The target was the flagellar protein FliT from Erwinia. The site was a helical surface on which hydrophobic residues lay alongside arginines and acidic side chains, and the binder was an antibody Fv. Every structure described here was computed, and every statement about binding was inferred from those predictions, with nothing measured.

Target sequence: MGNTLMSELQRISQLHDELMVLSCESRWDEFIAALGPCADLLREAMLLDSSALNVDELAAARELITTLQDNEALMVQRMRARLDQLREEMSGLNKGKAVSNAYAAPFTASIR

Starting design: VH: QITLKESGPTLVKPTQTLTLTCTFSGFSLPGTIDELSWIRQPPGKALEWLASIILFFFPENNPSLKSRLTVTKDTSKNQVVLTMTNMDPVDTATYYCARRDFNIFSPYEVDVWGQGTLVTVSS VL: DIQMTQSPSSLSTSVGDRVTITCRASQGIDGGLAWYQQKPGKAPKLLIYAASILQSGVASRFSGSGSGTDFTFTISSLQPEDVATYFCQQEYSTPYTFGQGTKLEIK

A model of the two together, with the target as the first chain:
Amino acid sequence: MGNTLMSELQRISQLHDELMVLSCESRWDEFIAALGPCADLLREAMLLDSSALNVDELAAARELITTLQDNEALMVQRMRARLDQLREEMSGLNKGKAVSNAYAAPFTASIR
Amino acid sequence: QITLKESGPTLVKPTQTLTLTCTFSGFSLPGTIDELSWIRQPPGKALEWLASIILFFFPENNPSLKSRLTVTKDTSKNQVVLTMTNMDPVDTATYYCARRDFNIFSPYEVDVWGQGTLVTVSS
Amino acid sequence: DIQMTQSPSSLSTSVGDRVTITCRASQGIDGGLAWYQQKPGKAPKLLIYAASILQSGVASRFSGSGSGTDFTFTISSLQPEDVATYFCQQEYSTPYTFGQGTKLEIK
């Protein structure tokens, strides 16, 4: 019960939901604090053997992993928007552009 | 101070799988998020971004190569590993790992590259 | 994919001269552009990120400007140690494509 791949992915999904809320609400100190535990669980889950899963369980695992990937992409987008805001403040040379770029649209301009 | 070093084979035969390891040392300030990237440069040609991994979860891979690329991060060993399948002579390049640390509470950033390793793909 | 076109492909000029290199994106990238310096046999070094922000430890003679599709990199007074190839990279969306480079020489 405790260490199956599906049960670990479901635990990770719950932590991802918390991270999604924190990033959406710009609660960055709580977000950073929660990243470590989530990463530890994902690393442990990736060591688990998937060969014992039946066809239905494999399909469910793939669906969960796709959801986790989509969530991570959105969290990265939000982090890069925050980074763009900090970069524009550091620049000082782009005061008007910093406000415009730090908002939702400029995150798609973030590289890293 | 953060340092990076690429390691792995310098000669690979066509169709073989390349595995490169980037080993990093140093530590980051609290609130820092690291992004690790693999970038290659064929001799005398432009740089090509291969993949990046920001959090601990899933890398972003170059779509033109994504079926051939696997990137994994092992924080316990301070390593990021690139695996690239079905190597071809056109993949001959210097392979770099690069790290950019950024902090979502402070505007300060760090950008560090490894020295690169030349990988030659030939029979 | 977003294509990055640098101009000129090479440039030869004198110590003390102002150097200007341009980079054009095939679609809008807002301010998501970086400039790198690469010397032979060495890894690239980041000079400018977010189009205009000077990286820590980089000489103030280097600057960048632009947004959208048209970007400019400037060396206000060329020094002998600035001989290198310069690359732009868009950092807006994957794949994070590089320009073909501009080789800068002192005549």
């Amino acid at each position: 019960m405790g260490n199956t791949l599906m049960s670990e992915l479901q635990r990770i999904s719950q932590l991802h939901d918390e991270l999604m809320v924190l990033s959406c609400e710009s609660r960055w100190d709580e977000f950073i604090a929660a990243l470590g535990p989530c990463a530890d669980l994902l690393r442990e889950a990736m060591l688990l053997d998937s060969s014992a899963l039946n066809v239905d369980e494999l399909a469910a695992a793939r669906e969960l992993i796709t959801t986790l990937q989509d969530n991570e992409a959105l969290m990265v987008q939000r982090m890069r928007a925050r980074l763009d805001q900090l970069r524009e403040e550091m620049s000082g040379l782009n005061k008007g552009k910093a406000v415009s770029n730090a908002y939702a649209a400029p995150f798609t301009a973030s590289i890293r | 101070q953060i340092t990076l070093k690429e390691s792995g084979p310098t000669l690979v035969k066509p169709t073989q799988t390349l595995t490169l390891t980037c080993t990093f040392s140093g530590f980051s300030l609290p609130g820092t998020i690291d992004e690790l990237s693999w970038i290659r440069q064929p001799p005398g040609k432009a740089l090509e971004w291969l993949a990046s991994i920001i959090l601990f979860f899933f890398p972003e891979n170059n779509p033109s190569l994504k079926s051939r690329l696997t990137v994994t991060k092992d924080t316990s060993k301070n390593q990021v590993v690139l695996t690239m399948t079905n190597m071809d002579p056109v993949d001959t390049a210097t392979y770099y790992c690069a790290r950019r640390d950024f902090n979502i509470f402070s505007p300060y950033e760090v950008d560090v590259w490894g020295q690169g390793t030349l990988v030659t793909v030939s029979s | 994919d977003i294509q990055m076109t640098q101009s000129p492909s090479s440039l030869s000029t004198s110590v003390g001269d102002r150097v200007t290199i341009t980079c054009r994106a095939s679609q809008g990238i807002d301010g998501g552009l970086a400039w790198y310096q690469q010397k032979p046999g060495k890894a690239p070094k980041l000079l400018i990120y977010a189009a205009s922000i000077l990286q820590s430890g980089v000489a103030s003679r280097f600057s960048g400007s632009g947004s959208g599709t048209d970007f400019t990199f400037t060396i206000s007074s060329l020094q002998p140690e600035d001989v290198a190839t310069y690359f732009c990279q868009q950092e807006y969306s994957t794949p994070y494509t590089f320009g073909q480079g501009t080789k800068l020489e002192i005549k």

Binder residues are marked HC (heavy chain) or LC (light chain), and unmarked residues belong to FliT. Numbering is sequential along each chain and follows no antibody scheme. Each variant was made from, and compared with, the best design up to that point, called the parent.

Bearing HC R100P/LC Y92R, the binder was predicted to bind less strongly. HC Arg100 in CDR-H3 had lain near the like-charged Arg87, whereas proline made no lasting contact, and neither residue at LC 92 steadily engaged FliT. The pose shifted: LC Glu91 gained a salt bridge to Arg87, but HC Ile104 lost its packing against Ile32 and its backbone hydrogen bond to Arg82, and HC Pro107 left Leu86. Disturbing the loop may have outweighed any relief of repulsion, although the two mutations were not separated.

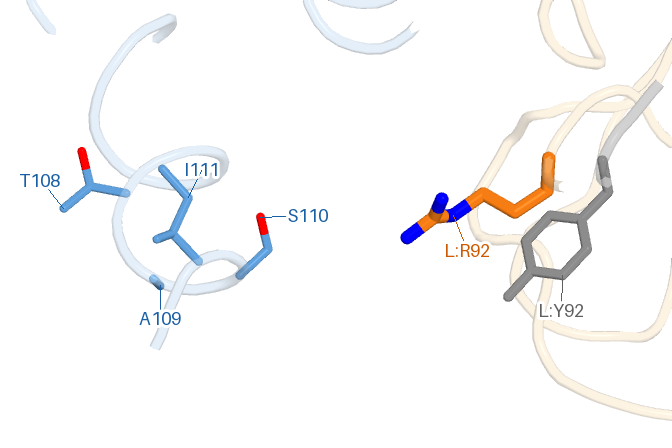
LC Y92R with FliT Thr108, Ala109, Ser110 and Ile111, showing the old side chain in gray, the new one in orange and target residues in blue. Each close-up shows one of several predicted models, with close polar atoms joined by dashes; some don't hold up in repeat predictions, and the text doesn't count them.

Against FliT, the HC I104R form was predicted to perform far worse than the parent. The isoleucine had rested against Trp28, Ile32 and Arg82, and the variant could not be placed with confidence. A positive charge was probably ill suited to a largely nonpolar patch already bordered by an arginine.

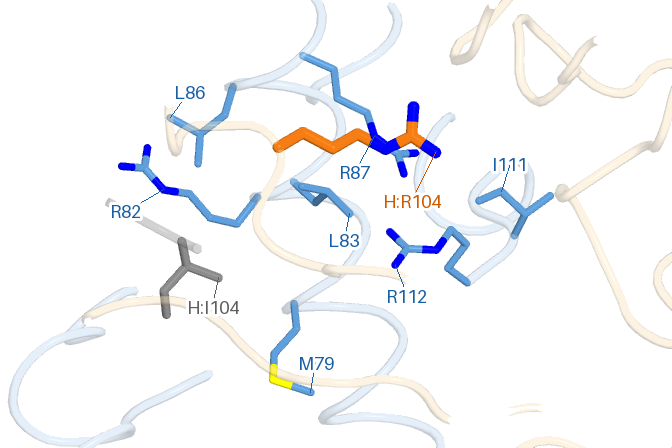
HC I104R laid onto the parent's pose, with FliT Met79, Arg82, Leu83, Leu86 and Arg87.

Of the parent and the HC I104V/P107M variant, the better predicted binder was the parent. There, HC Ile104 had occupied the Trp28 patch and HC Pro107 had met Leu86 and Met90, but the variant gave no reliable pose for comparison. Valine may have been too short for the patch, or losing proline may have loosened CDR-H3.

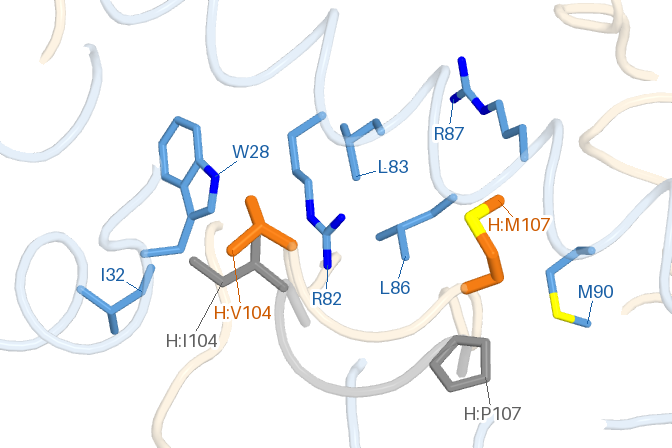
HC I104V/P107M with FliT Trp28, Ile32, Arg82, Leu86 and Met90.

After HC I104L, predicted affinity improved. Leucine kept the contacts with Trp28, Ile32 and Arg82, including the backbone hydrogen bond, and also reached Met79 and Leu83. It has the same volume as isoleucine but branches farther from the backbone, which suggested a gain in shape complementarity. This variant became the parent.

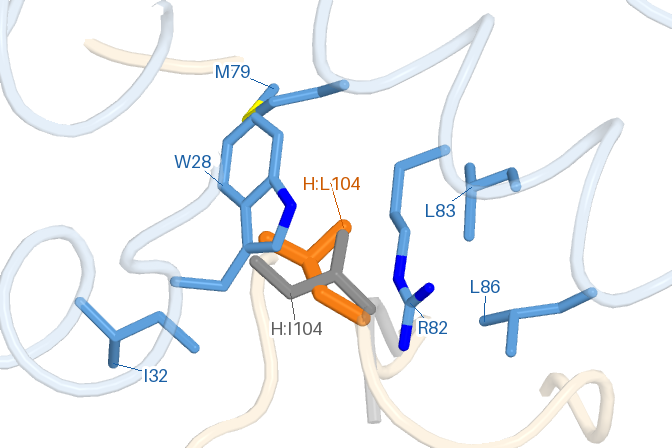
HC I104L with FliT Trp28, Ile32, Met79, Arg82 and Leu83.

In this background, HC F102P/N103G sharply lowered predicted binding. HC Phe102 had lain against Leu83, while HC Asn103 had only grazed Leu83 and Leu86. No dependable pose emerged for the variant. Besides removing an aromatic ring, the proline and glycine pair changed the backbone's conformational preferences and may have displaced the neighbouring HC Leu104.

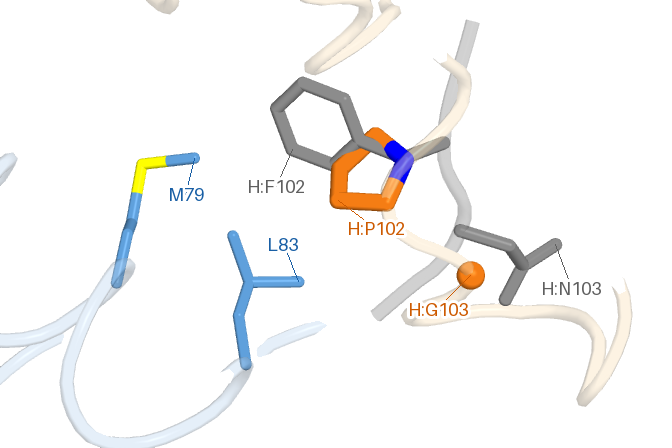
HC F102P/N103G with FliT Met79 and Leu83.

With HC L104Y/LC Y96K, the binder was expected to bind far less strongly. The parent's leucine had fitted among Trp28, Ile32, Met79, Arg82 and Leu83, and LC Tyr96 had formed a hydrogen bond to Arg80. The variant's position on FliT was uncertain. Tyrosine could have been too bulky at HC 104, and lysine at LC 96 could have repelled Arg80, but neither effect was isolated.

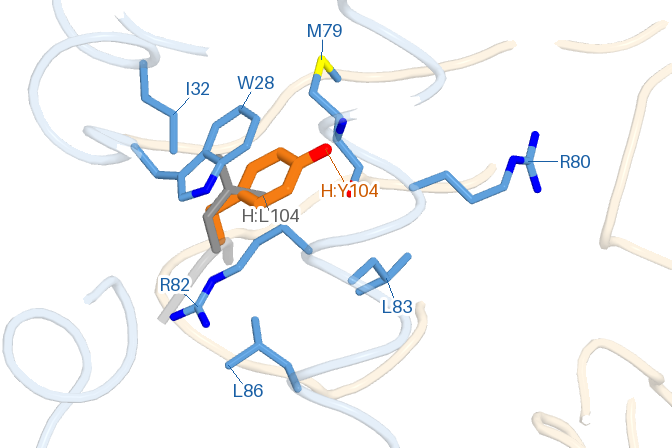
HC L104Y with FliT Trp28, Ile32, Met79, Arg80, Arg82 and Leu83.

The HC L55F form performed about on a par with the parent in the predictions. This CDR-H2 leucine had touched Leu35, Met75, Val76 and Met79, whereas phenylalanine lay against Leu35 and Ala39. HC Leu104 gained Phe31, but HC Ile33 lost Met79 and HC Phe56 lost Leu19 and Leu35. The ring appeared to redistribute hydrophobic packing without net benefit, and leucine was retained.

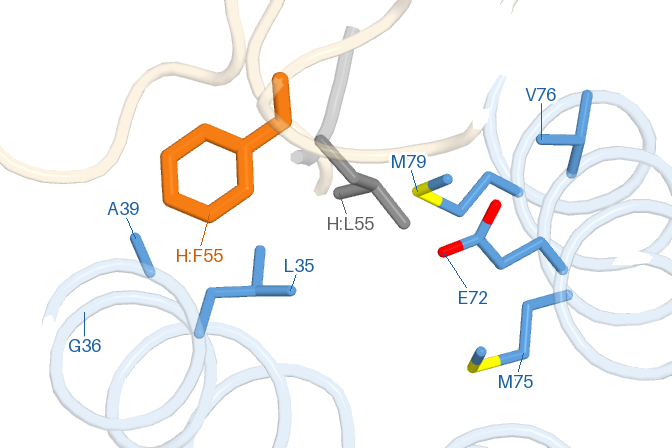
HC L55F with FliT Leu35, Ala39, Met75, Val76 and Met79.

Between the parent and the HC S106T variant, neither was clearly the better predicted binder. Serine and threonine both merely brushed Leu86, so the added methyl group seemed to offer little. The pose moved, and HC Ile33 and HC Phe56 lost some packing at no evident cost. The parent was kept.

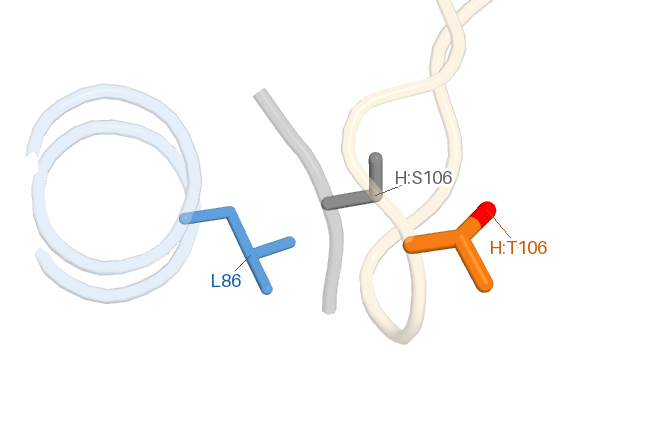
HC S106T with FliT Leu86.

Computed affinity after HC F58Y was greatly improved. Phenylalanine had contacted Leu42, Ile65, Leu68, Gln69 and Glu72. Tyrosine instead lay against Gln69, Glu72 and Ala73, with a backbone hydrogen bond to Glu72, while the adjacent HC Phe57 gained Ile12, His16 and Ile65. The hydroxyl may have favored the more polar location, leaving the hydrophobic surface to the neighbouring ring. Although some packing was lost elsewhere, including that of HC Leu55 on Leu35, the mutation was carried forward.

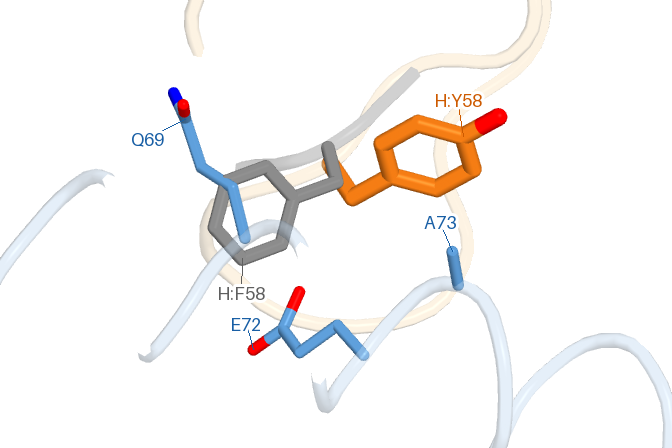
HC F58Y with FliT Gln69, Glu72 and Ala73, the parent laid onto the variant's pose.

Here HC F56I lowered predicted binding. Phenylalanine had spanned Leu35, Cys38, Ala39, Leu42 and Glu72, whereas isoleucine packed only against Cys38 and Ala39. The backbone hydrogen bond to Glu72 survived and HC Leu55 regained Leu35, but this apparently did not replace the coverage of a broad ring.

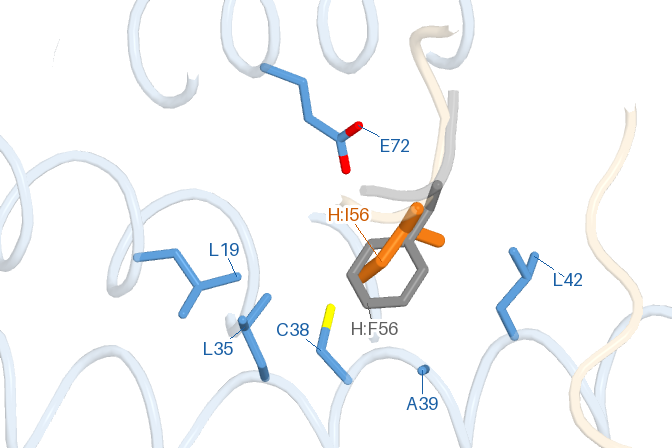
HC F56I with FliT Leu35, Cys38, Ala39, Leu42 and Glu72.

Carrying HC F56R, the binder was predicted to bind less strongly than the parent. Arginine gave up the phenylalanine's packing and backbone hydrogen bond for a glancing contact with Ala39, and HC Phe57 lost His16. Despite its length, the charged side chain was probably a poor match for the nonpolar surface around Leu35 and Leu42.

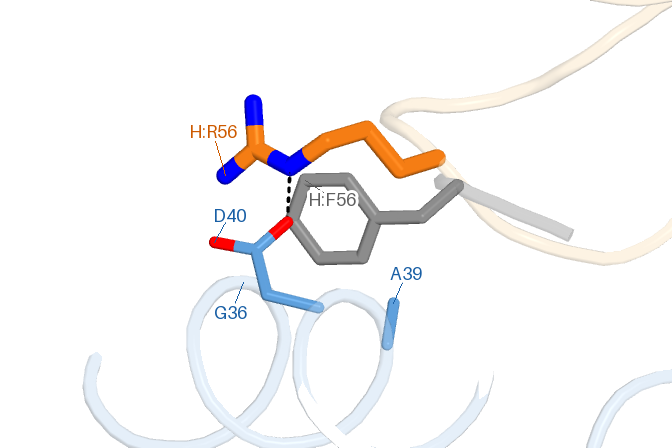
HC F56R with FliT Gly36, Ala39 and Asp40, the parent laid onto the variant's pose.

The HC F56W/LC G31I form was computed to perform about as well as the parent. Tryptophan covered Leu35, Cys38, Ala39 and Leu42, as phenylalanine had, and extended to His16 and Leu19. LC Ile31 met Arg87 and Glu88, where glycine had made no stable contact. These gains may have been offset as HC Phe57 lost His16 and LC Tyr96 lost its packing on Arg80. A larger aromatic thus seemed tolerated at HC 56, but neither mutation was kept.

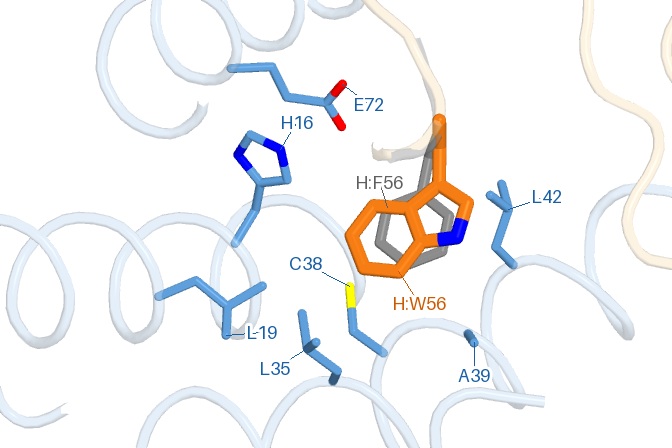
HC F56W with FliT His16, Leu19, Leu35, Cys38, Ala39 and Leu42.

Of the parent and the HC I54L/F105L variant, the stronger predicted binder was the variant. HC Leu54 added Arg80 to the isoleucine's contacts with Val76 and Met79. HC Leu105 held Trp28 and Asp29 but lost Ile32, as did HC Leu104. Elsewhere, HC Tyr58 and HC Glu60 gained Val76, and the framework residue HC Thr75 reached Arg43. Closer seating of CDR-H2 was a plausible explanation, though neither mutation could be credited alone. Both passed into the parent.

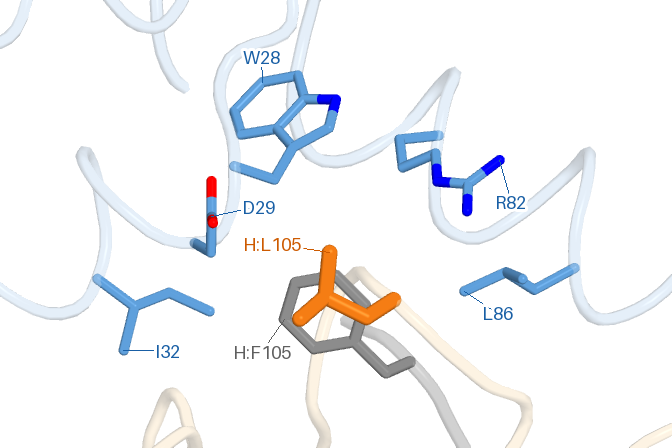
HC F105L with FliT Trp28, Asp29, Ile32, Arg82 and Leu86.

After LC D30K, modelled affinity was essentially unchanged. The aspartate had packed against Glu88, bringing like charges together, and lysine kept the packing without that repulsion. The contacts did not explain why this brought no gain, and the mutation was not retained.

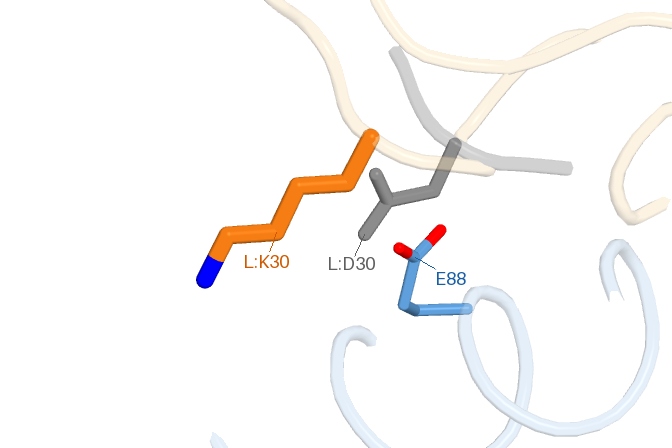
LC D30K with FliT Glu88.

On the same parent, HC P107V/LC G31Q kept predicted binding roughly steady. Valine added Leu86 to the proline's contact with Met90, and glutamine packed against Arg87 and Ser91, which glycine had only skimmed. However, Arg87 lost its salt bridge with HC Glu109 and its backbone hydrogen bond with LC Glu91, and HC Arg100 approached the like-charged Arg80. Extra packing may have been balanced by poorer polar interactions, and the parent stood.

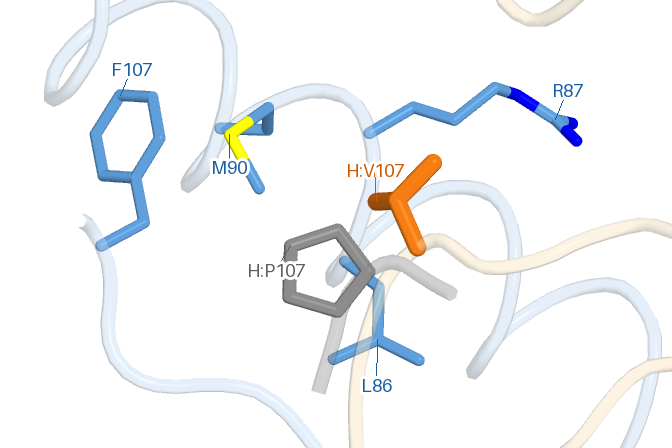
HC P107V with FliT Leu86, Arg87, Met90 and Phe107.

The highest-ranked design of the series therefore carried HC I54L/F58Y/I104L/F105L. It was predicted to bind far better than the starting design, and its interface was modelled with confidence.

Final design: VH: QITLKESGPTLVKPTQTLTLTCTFSGFSLPGTIDELSWIRQPPGKALEWLASILLFFYPENNPSLKSRLTVTKDTSKNQVVLTMTNMDPVDTATYYCARRDFNLLSPYEVDVWGQGTLVTVSS VL: DIQMTQSPSSLSTSVGDRVTITCRASQGIDGGLAWYQQKPGKAPKLLIYAASILQSGVASRFSGSGSGTDFTFTISSLQPEDVATYFCQQEYSTPYTFGQGTKLEIK

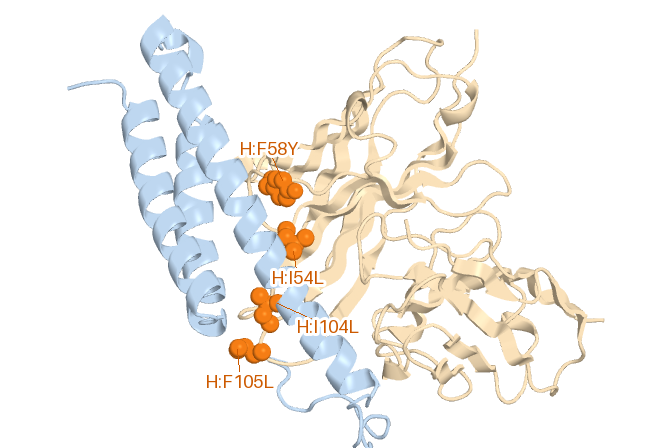
The whole final complex, with FliT in pale blue, the binder in pale orange and the side chains that differ from the start as orange spheres.

Overall, the predictions favored a binder that covered FliT's nonpolar surface with hydrophobic heavy-chain loops. In CDR-H3, leucine was the best residue tried at HC 104, against Trp28, Met79 and Arg82, with HC Phe102 nearby on Leu83. In CDR-H2, they favored an aromatic ring at HC 56 over Leu35, Cys38, Ala39 and Leu42, and tyrosine at HC 58 beside Gln69 and Glu72, with HC Phe57 lying on Ile65 and Leu68. Leucines at HC 54 and HC 105 were favored as a pair, and HC 55 accepted leucine or phenylalanine. Around this core, the best model had backbone hydrogen bonds from CDR-H2 to Glu72 and acidic partners for FliT's arginines: HC Glu35 and HC Glu60 for Arg80, and HC Glu109 and LC Glu91 for Arg87.

The predictions disfavored arginine at HC 56 or HC 104 and isoleucine at HC 56. On the weaker evidence of paired mutations, they also argued against valine or tyrosine at HC 104, proline at HC 100 or HC 102, glycine at HC 103 and lysine at LC 96. Variants that added packing or reversed a charge near Glu88 and Met90 offered no clear predicted advantage.